The target is the bleomycin resistance protein from Pseudomonadota: MSTAQVQIATFVLAVNDLERSVRFYVDQLGFDEDFQVDGWAFLSRGACRLRLGHCPDAVPISKAQDHSWFAYLHVDDVQALYREVVKNGVEIWHPLGDKPWGMREFAIVTPDGHRIVFGQDLEGE

The starting binder is an antibody Fv with a heavy chain (HC) and a light chain (LC): VH: QVQLVQSGAEVKKPGSSVKVSCKASGYSFIDSDISWVRQAPGQGLEYLGIIFILWDFINYNEKFKGRVTITADKSTSTAYMELSSLRSEDTAVYYCARKSKKPGKGGQSSYVWGQGTMVTVSS VL: DVVMTQSPLSLPVTLGQPASISCRSSQSLLKYDGSTMLYWFQQRPGQSPRRLIYKVSNRDSGVPDRFSGSGSGTDFTLKISRVEAEDVGVYYCMQALGASITFGQGTKLEIK

Here is the predicted structure of the unmutated complex.
Amino acid sequence: MSTAQVQIATFVLAVNDLERSVRFYVDQLGFDEDFQVDGWAFLSRGACRLRLGHCPDAVPISKAQDHSWFAYLHVDDVQALYREVVKNGVEIWHPLGDKPWGMREFAIVTPDGHRIVFGQDLEGE
Amino acid sequence: QVQLVQSGAEVKKPGSSVKVSCKASGYSFIDSDISWVRQAPGQGLEYLGIIFILWDFINYNEKFKGRVTITADKSTSTAYMELSSLRSEDTAVYYCARKSKKPGKGGQSSYVWGQGTMVTVSS
Amino acid sequence: DVVMTQSPLSLPVTLGQPASISCRSSQSLLKYDGSTMLYWFQQRPGQSPRRLIYKVSNRDSGVPDRFSGSGSGTDFTLKISRVEAEDVGVYYCMQALGASITFGQGTKLEIK
């Protein structure tokens, strides 16, 4: 029996300084800025879709301490991505390493205080 | 190479509708934005709207909002523009255009234009 | 909406002489990342438009170096250092700052 299906997922984040956050994702994380409208920026890299909303009066996410994770992003070459983001000066939360659950992964902290994990399956088959 | 091939010329009566297709050939249709622009004989370029295919987001020129419908079919890599309630002043060449993306951050790309579709509205 | 205003609208030029086309926007075209979203297009008679200049001053591939763009904020200029016969056509400035685009009225360049 068919029902409605989720078609596409998009991450939606409130940020205190939209310009700063867009520059971070574009310049340091290699996202494309697809467009901006009405205080929203629409960013993408590969399959990842991200909307950033300008919310200067919101409580900063940095006050959520270690509980500001929003995404685990699977990538095709996590080691190459790690070298890229380190070269671009991104703050590393957990350095690249192999995990008992079969993933090679690392984690970053954004200037907004959000935390992202990037991972690749160690088992290529 | 990105190429945009549009449907052929059309002659329409006032009050009817026209739907122009724009078939993209190239690597990444879903990562495209497709703009629609028209040009009446002897006149300048006039923007109709844009579709950001990745986002299923459409922005219309307010002048045409309510008469223009822009859609895309990802399976055939084809964008469409439909203009309804045609009038004689809608006689124009209709173009689709696309930014070509390049590797790199914040990168900018050439606009690639279709060959144009002449739409003539006359009784 | 951002309004783009070109001058002159008609530009007769003698072969080999310089030409200059002005474009003014109703608001700054500067993005937060420091780039300025102003573009120049050429439309030769009977052809689709072709991009000449992107982001104020960058020539597109295959565009002769006699074409140059300059400007900032709201005021922009396209220059042709020596007009040639193949330069006949209509030139448009365009802004692409947000989700929509706007063209200037066009400048018709003719050889007198």

Numbering runs sequentially along each chain. The site lies mainly on target strands, where Phe35, Val37 and Phe42 mix with charged Glu33, Asp34 and Arg49, and extends to a helix carrying Glu19. At the start, HC Phe52, Leu54, Trp55 and Phe57 rest on the strands, while HC Lys101 and LC Lys31 form salt bridges to target Asp34 and Glu33, respectively. Nothing here is measured: structures are predicted, and each effect on binding reflects a model's assessment of the interface.

## Design 1: LC Y32K

With LC Y32K in CDR-L1, the Fv is predicted to bind worse than the starting design, which remains the current lead. The tyrosine lies against target Glu19. Lysine might seem a natural partner for glutamate, but the variant cannot be placed reliably, suggesting that charge does not replace the ring's packing.

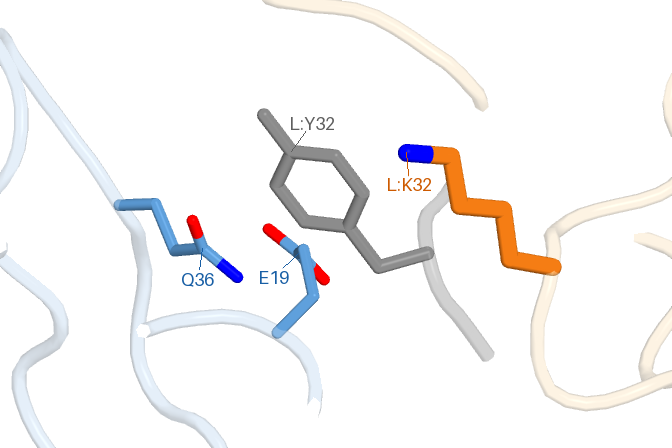
LC Y32K is shown near target Glu19 and Gln36, with the old side chain gray, the new one orange and target residues blue. Here and below, any dashes link polar atoms that lie close in one sampled model; the text follows the consensus of the predictions, so the two can differ.

## Design 2: HC W55A

HC W55A, in CDR-H2, is expected to give a weaker binder. The tryptophan contacts target Thr10, Phe35, Phe42, Leu43 and Arg49 through Arg51, and hydrogen bonds to Asp34. Alanine leaves only a methyl group, probably too little to anchor the loop, and no dependable complex emerges.

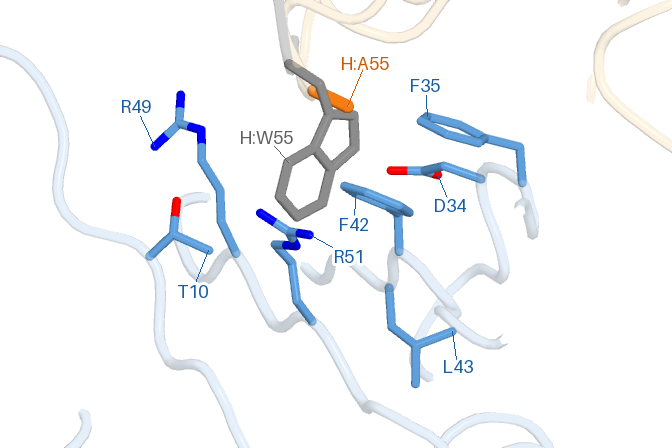
HC W55A is overlaid on the lead's pose among target Asp34, Phe35, Phe42 and Arg49.

## Design 3: HC L54H

The neighboring substitution HC L54H yields a design predicted to bind worse. Leucine rests against target Arg49, whose long side chain offers nonpolar surface. The more polar histidine may suit that surface poorly, although its own contacts are uncertain.

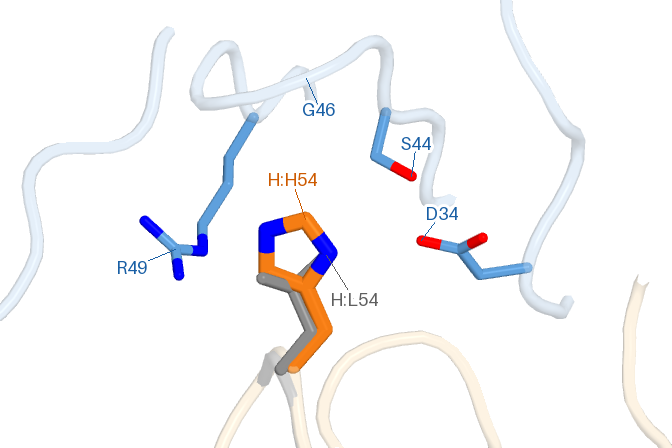
HC L54H appears with target Asp34, Ser44, Gly46 and Arg49.

## Design 4: HC W55Y

The HC W55Y variant is expected to be a weaker binder. Its placement is unresolved, even though tyrosine is aromatic and can donate a hydrogen bond. A single ring probably cannot cover target Phe35 and Phe42 while reaching Asp34 as the indole does.

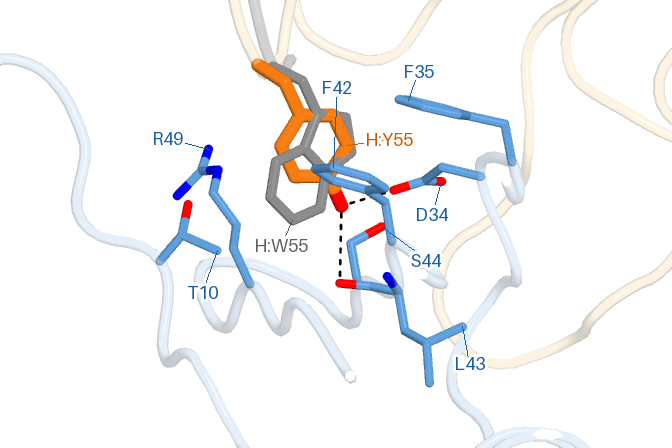
HC W55Y is shown among target Asp34, Phe35, Phe42 and Arg49.

## Design 5: HC F52L and F57L, LC K31Y and D33N

Combining HC F52L and F57L with LC K31Y and D33N gives a design predicted to bind worse. In the current lead, both CDR-H2 phenylalanines contact target Phe35. In CDR-L1, LC Lys31 pairs with target Glu33, and LC Asp33 grazes target Arg23. Reduced aromatic packing could matter, but without a trustworthy complex or separate variants, no single substitution can be blamed.

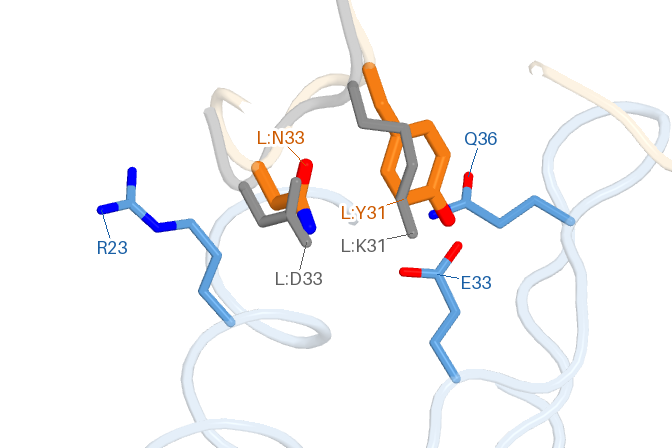
LC K31Y and D33N are overlaid on the lead's pose near target Arg23, Glu33 and Gln36.

## Design 6: HC I30M and W55P, LC Y32H and G98S

A weaker binder is expected when HC I30M and W55P accompany LC Y32H and G98S. HC Ile30 and LC Gly98 only brush target Arg49 and Gln36, respectively, whereas the two replaced aromatics make firmer contacts. The new arrangement is uncertain. Losing the indole is a plausible cause, given the single substitutions at HC position 55, but it is not isolated here.

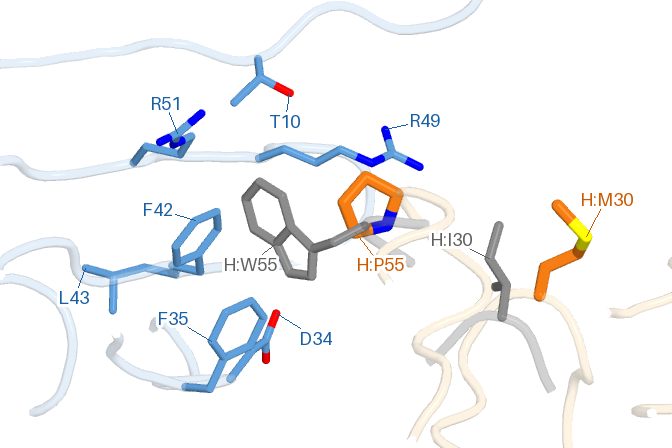
HC W55P and I30M are superimposed on the lead's pose beside target Phe35, Phe42, Arg49 and Arg51.

## Design 7: HC W55V

With HC W55V, the Fv is predicted to bind worse. Valine is hydrophobic but short, so it probably cannot span the patch from target Phe35 to Arg49, and its side chain cannot hydrogen bond to Asp34. The model settles on no reliable orientation.

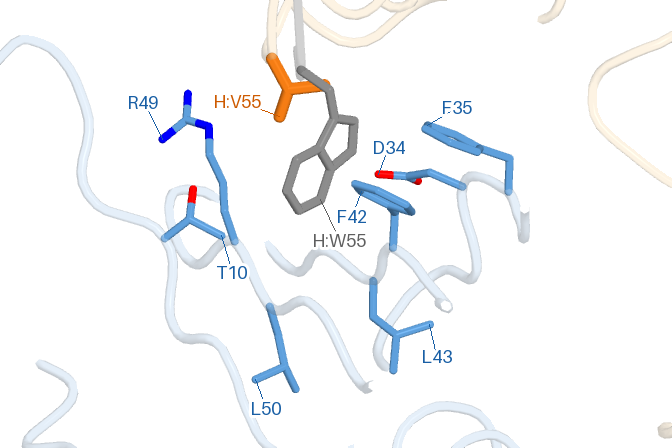
HC W55V is overlaid on the lead's pose with target Asp34, Phe35, Phe42 and Arg49.

## Design 8: HC W55M

HC W55M is expected to make a weaker binder. Methionine is long and flexible, but lacks the flat face that meets target Phe35 and Phe42 and a donor for Asp34. Its contacts cannot be assigned, though the result suggests that nonpolar reach is insufficient.

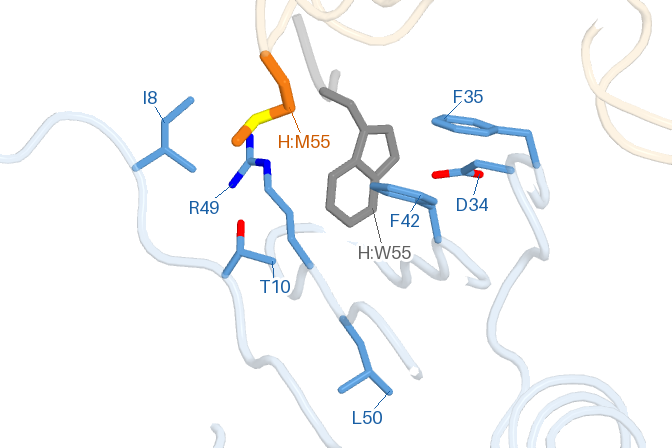
HC W55M is placed on the lead's pose near target Ile8, Asp34, Phe35 and Phe42.

## Design 9: HC G106P, LC K31N, M37N and A99P

The design carrying HC G106P with LC K31N, M37N and A99P is predicted to bind worse. Beforehand, HC Gly106 and LC Met37 have no persistent target contact, LC Lys31 pairs with target Glu33, and LC Ala99 skims target Phe35 through Val37. The variant's geometry is unclear, and the individual effects cannot be separated.

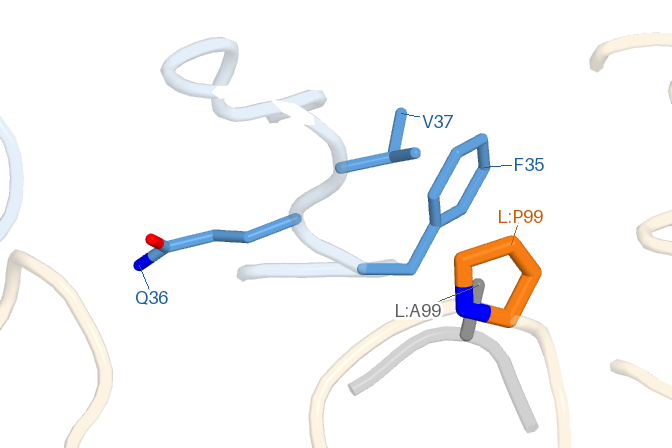
LC A99P is shown beside target Phe35, Gln36 and Val37.

## Design 10: HC K105L

HC K105L, in CDR-H3, is expected to give a weaker binder, so the starting design is still the current lead. The lysine has no consistent partner on the target, and the variant cannot be positioned with confidence. The contacts do not explain this result.

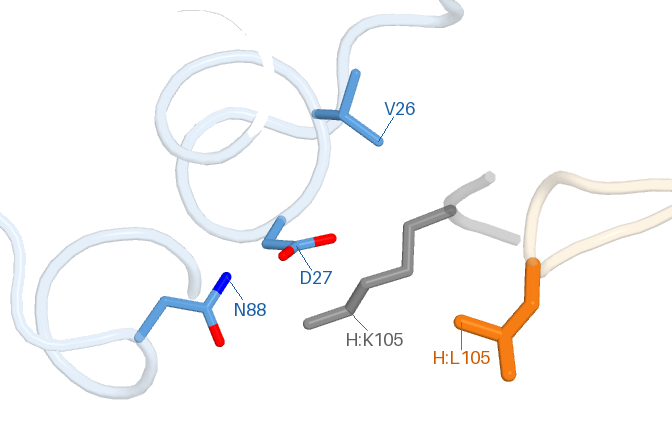
HC K105L is overlaid on the lead's pose with target Val26, Asp27 and Asn88.

## Design 11: LC K31G

With LC K31G, the Fv is predicted to bind better and becomes the current lead. The salt bridge to target Glu33 disappears, leaving only glancing contact with Glu33 and Gln36. However, neighboring LC Tyr32 gains packing against target Leu18 and a backbone hydrogen bond to Gln36, while HC Lys101 packs against target Asp34. Glycine may let CDR-L1 settle in a way that outweighs the lost charge pair.

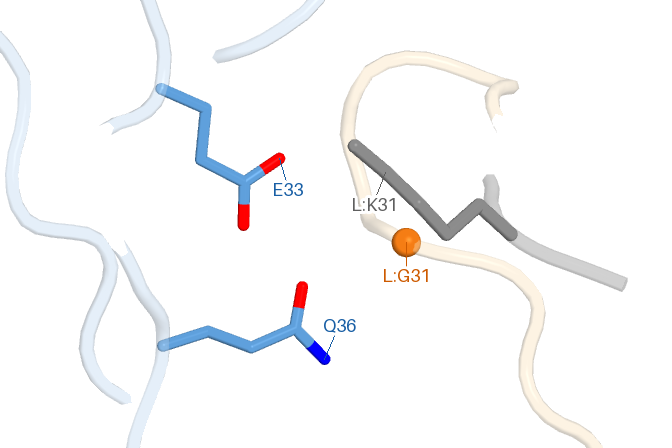
LC K31G appears beside target Glu33 and Gln36.

## Design 12: LC Y32W

The LC Y32W variant is expected to be a weaker binder than the current lead. Tryptophan retains contact with target Glu19, Val22 and Gln36, but loses tyrosine's packing against Leu18 and Ala41 and its hydrogen bonds to Glu33 and the Gly39 backbone. Elsewhere, HC Lys101 and LC Leu97 lose packing against target Asp34 and Gln36, respectively. The larger ring, lacking a hydroxyl, apparently fits less closely.

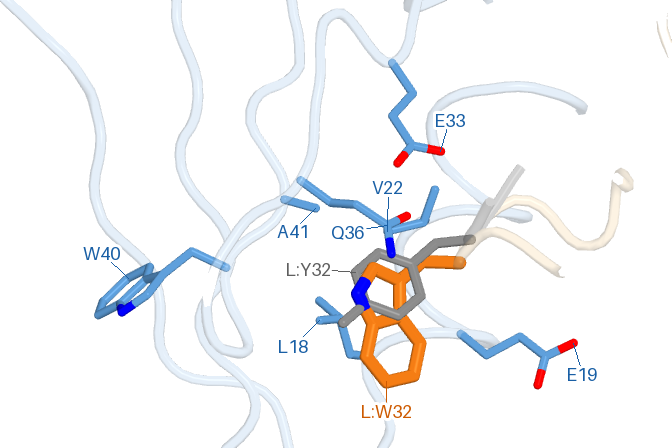
LC Y32W is shown among target Leu18, Glu19, Val22, Gln36 and Ala41.

## Design 13: HC W55L

HC W55L produces a design predicted to bind far worse. Tryptophan in the current lead still covers the patch around target Phe35 and Phe42 and bonds to Asp34. Leucine probably replaces neither role, and no credible binding mode is found.

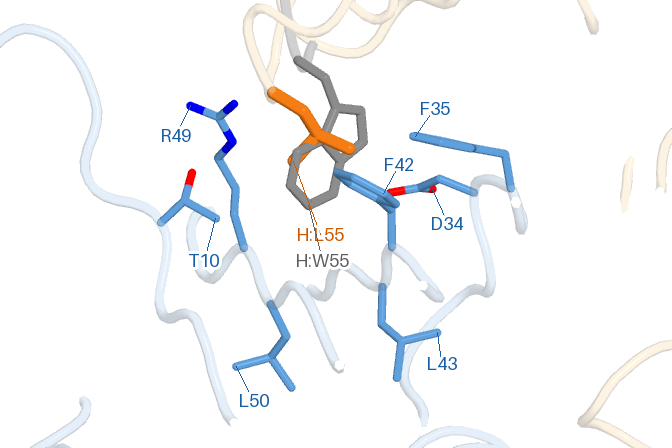
HC W55L appears with target Thr10, Asp34, Phe35, Phe42 and Arg49.

## Design 14: LC D33S

LC D33S is expected to give a stronger binder, and it joins LC K31G in the current lead. Aspartate contacts target Val26 and makes a backbone hydrogen bond to Glu33, but also holds its negative charge close to that glutamate. Serine gives up the packing while still hydrogen bonding to target Glu33, so relief of repulsion is the likely benefit.

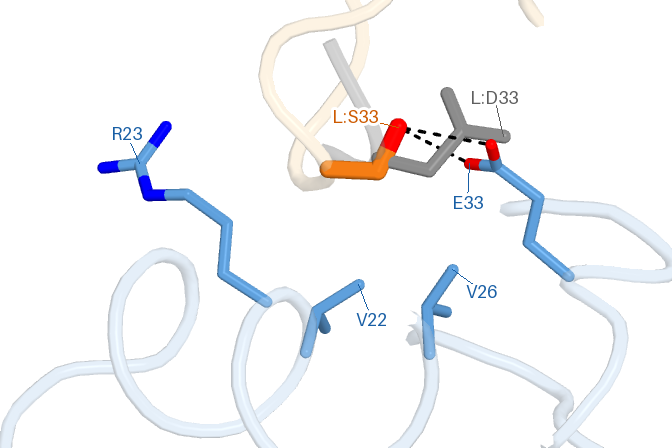
LC D33S is shown near target Val22, Arg23, Val26 and Glu33.

## Design 15: HC F57L, K102I and G106P, LC A99P

Combining HC F57L, K102I and G106P with LC A99P gives a design predicted to bind better, and all four substitutions are carried forward. HC Leu57 keeps the contact with target Phe35 and adds Phe42. HC Ile102 loses lysine's faint contact with target Asp32, while HC Pro106 meets target Gly30 where glycine had no lasting partner. In CDR-L3, LC Pro99 turns alanine's light touch into packing against target Phe35 and Val37.

Added nonpolar contact and stiffer loops may both help, but no substitution can be credited alone. Three also occur in design 5 or 9, so the accompanying residues appear to matter.

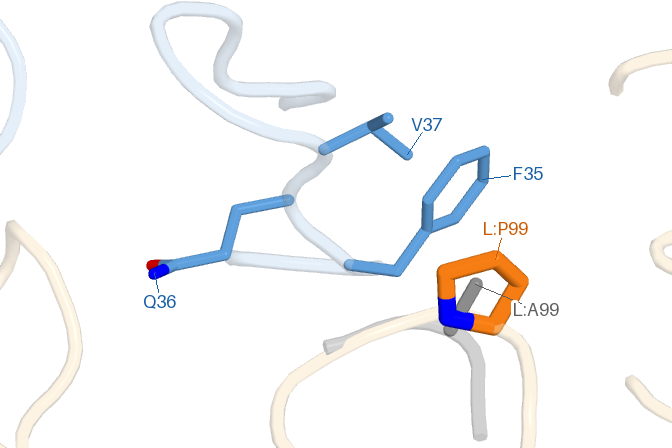
LC A99P appears with target Phe35, Gln36 and Val37.

## Design 16: HC W55M

Applied to the current lead, HC W55M is expected to make a far weaker binder. It removes the indole that spans target Phe35, Phe42 and Arg49 and bonds to Asp34, leaving the complex ill defined. The contacts gained since design 8 apparently cannot compensate.

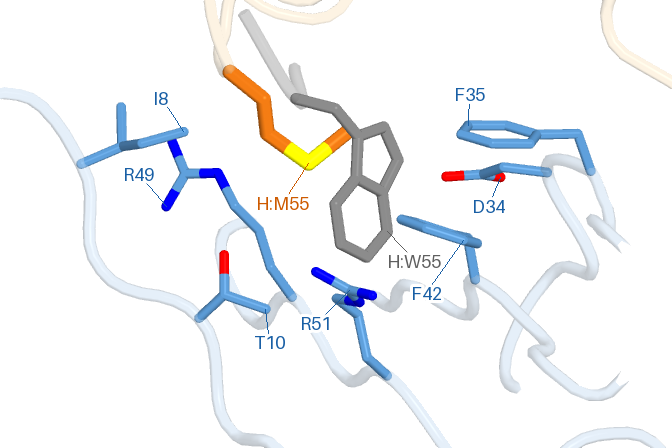
HC W55M is overlaid on the lead's pose among target Asp34, Phe35, Phe42 and Arg51.

## The final design

Design 15 ranks highest and is predicted to bind far better than the start, with a confidently modelled interface. It carries HC F57L, K102I and G106P together with LC K31G, D33S and A99P.

Its sequence is: VH: QVQLVQSGAEVKKPGSSVKVSCKASGYSFIDSDISWVRQAPGQGLEYLGIIFILWDLINYNEKFKGRVTITADKSTSTAYMELSSLRSEDTAVYYCARKSKIPGKPGQSSYVWGQGTMVTVSS VL: DVVMTQSPLSLPVTLGQPASISCRSSQSLLGYSGSTMLYWFQQRPGQSPRRLIYKVSNRDSGVPDRFSGSGSGTDFTLKISRVEAEDVGVYYCMQALGPSITFGQGTKLEIK

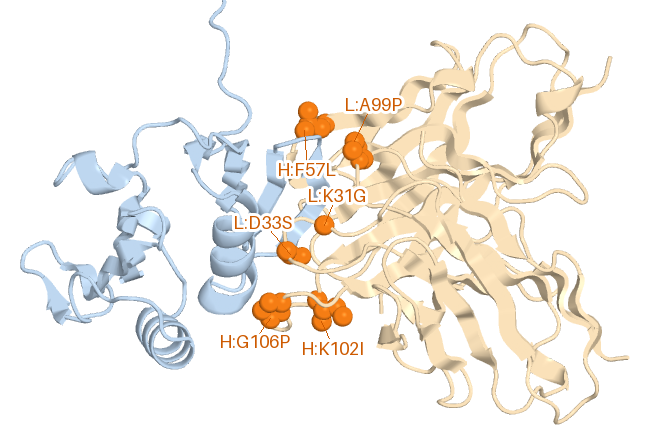
The final complex shows the target in pale blue and the binder in pale orange, with side chains that differ from the start as orange spheres.

The predictions favor two aromatic anchors. Tryptophan at HC 55 covers target Phe35 and Phe42 and hydrogen bonds to Asp34, flanked by hydrophobic HC Phe52, Leu54 and Leu57. Tyrosine at LC 32 fits between the target helix and Gln36, apparently helped by glycine at LC 31. Prolines at HC 106 and LC 99 add packing, although they are favored only as part of a combination.

The target's acidic stretch, Asp32 through Asp34, suits positive or neutral polar partners: HC Lys101 pairs with target Asp34, while LC Lys55 and Ser33 engage target Glu33. The predictions argue against negative charge at LC 33, histidine at HC 54, leucine at HC 105, lysine or tryptophan at LC 32 and, above all, replacing HC Trp55.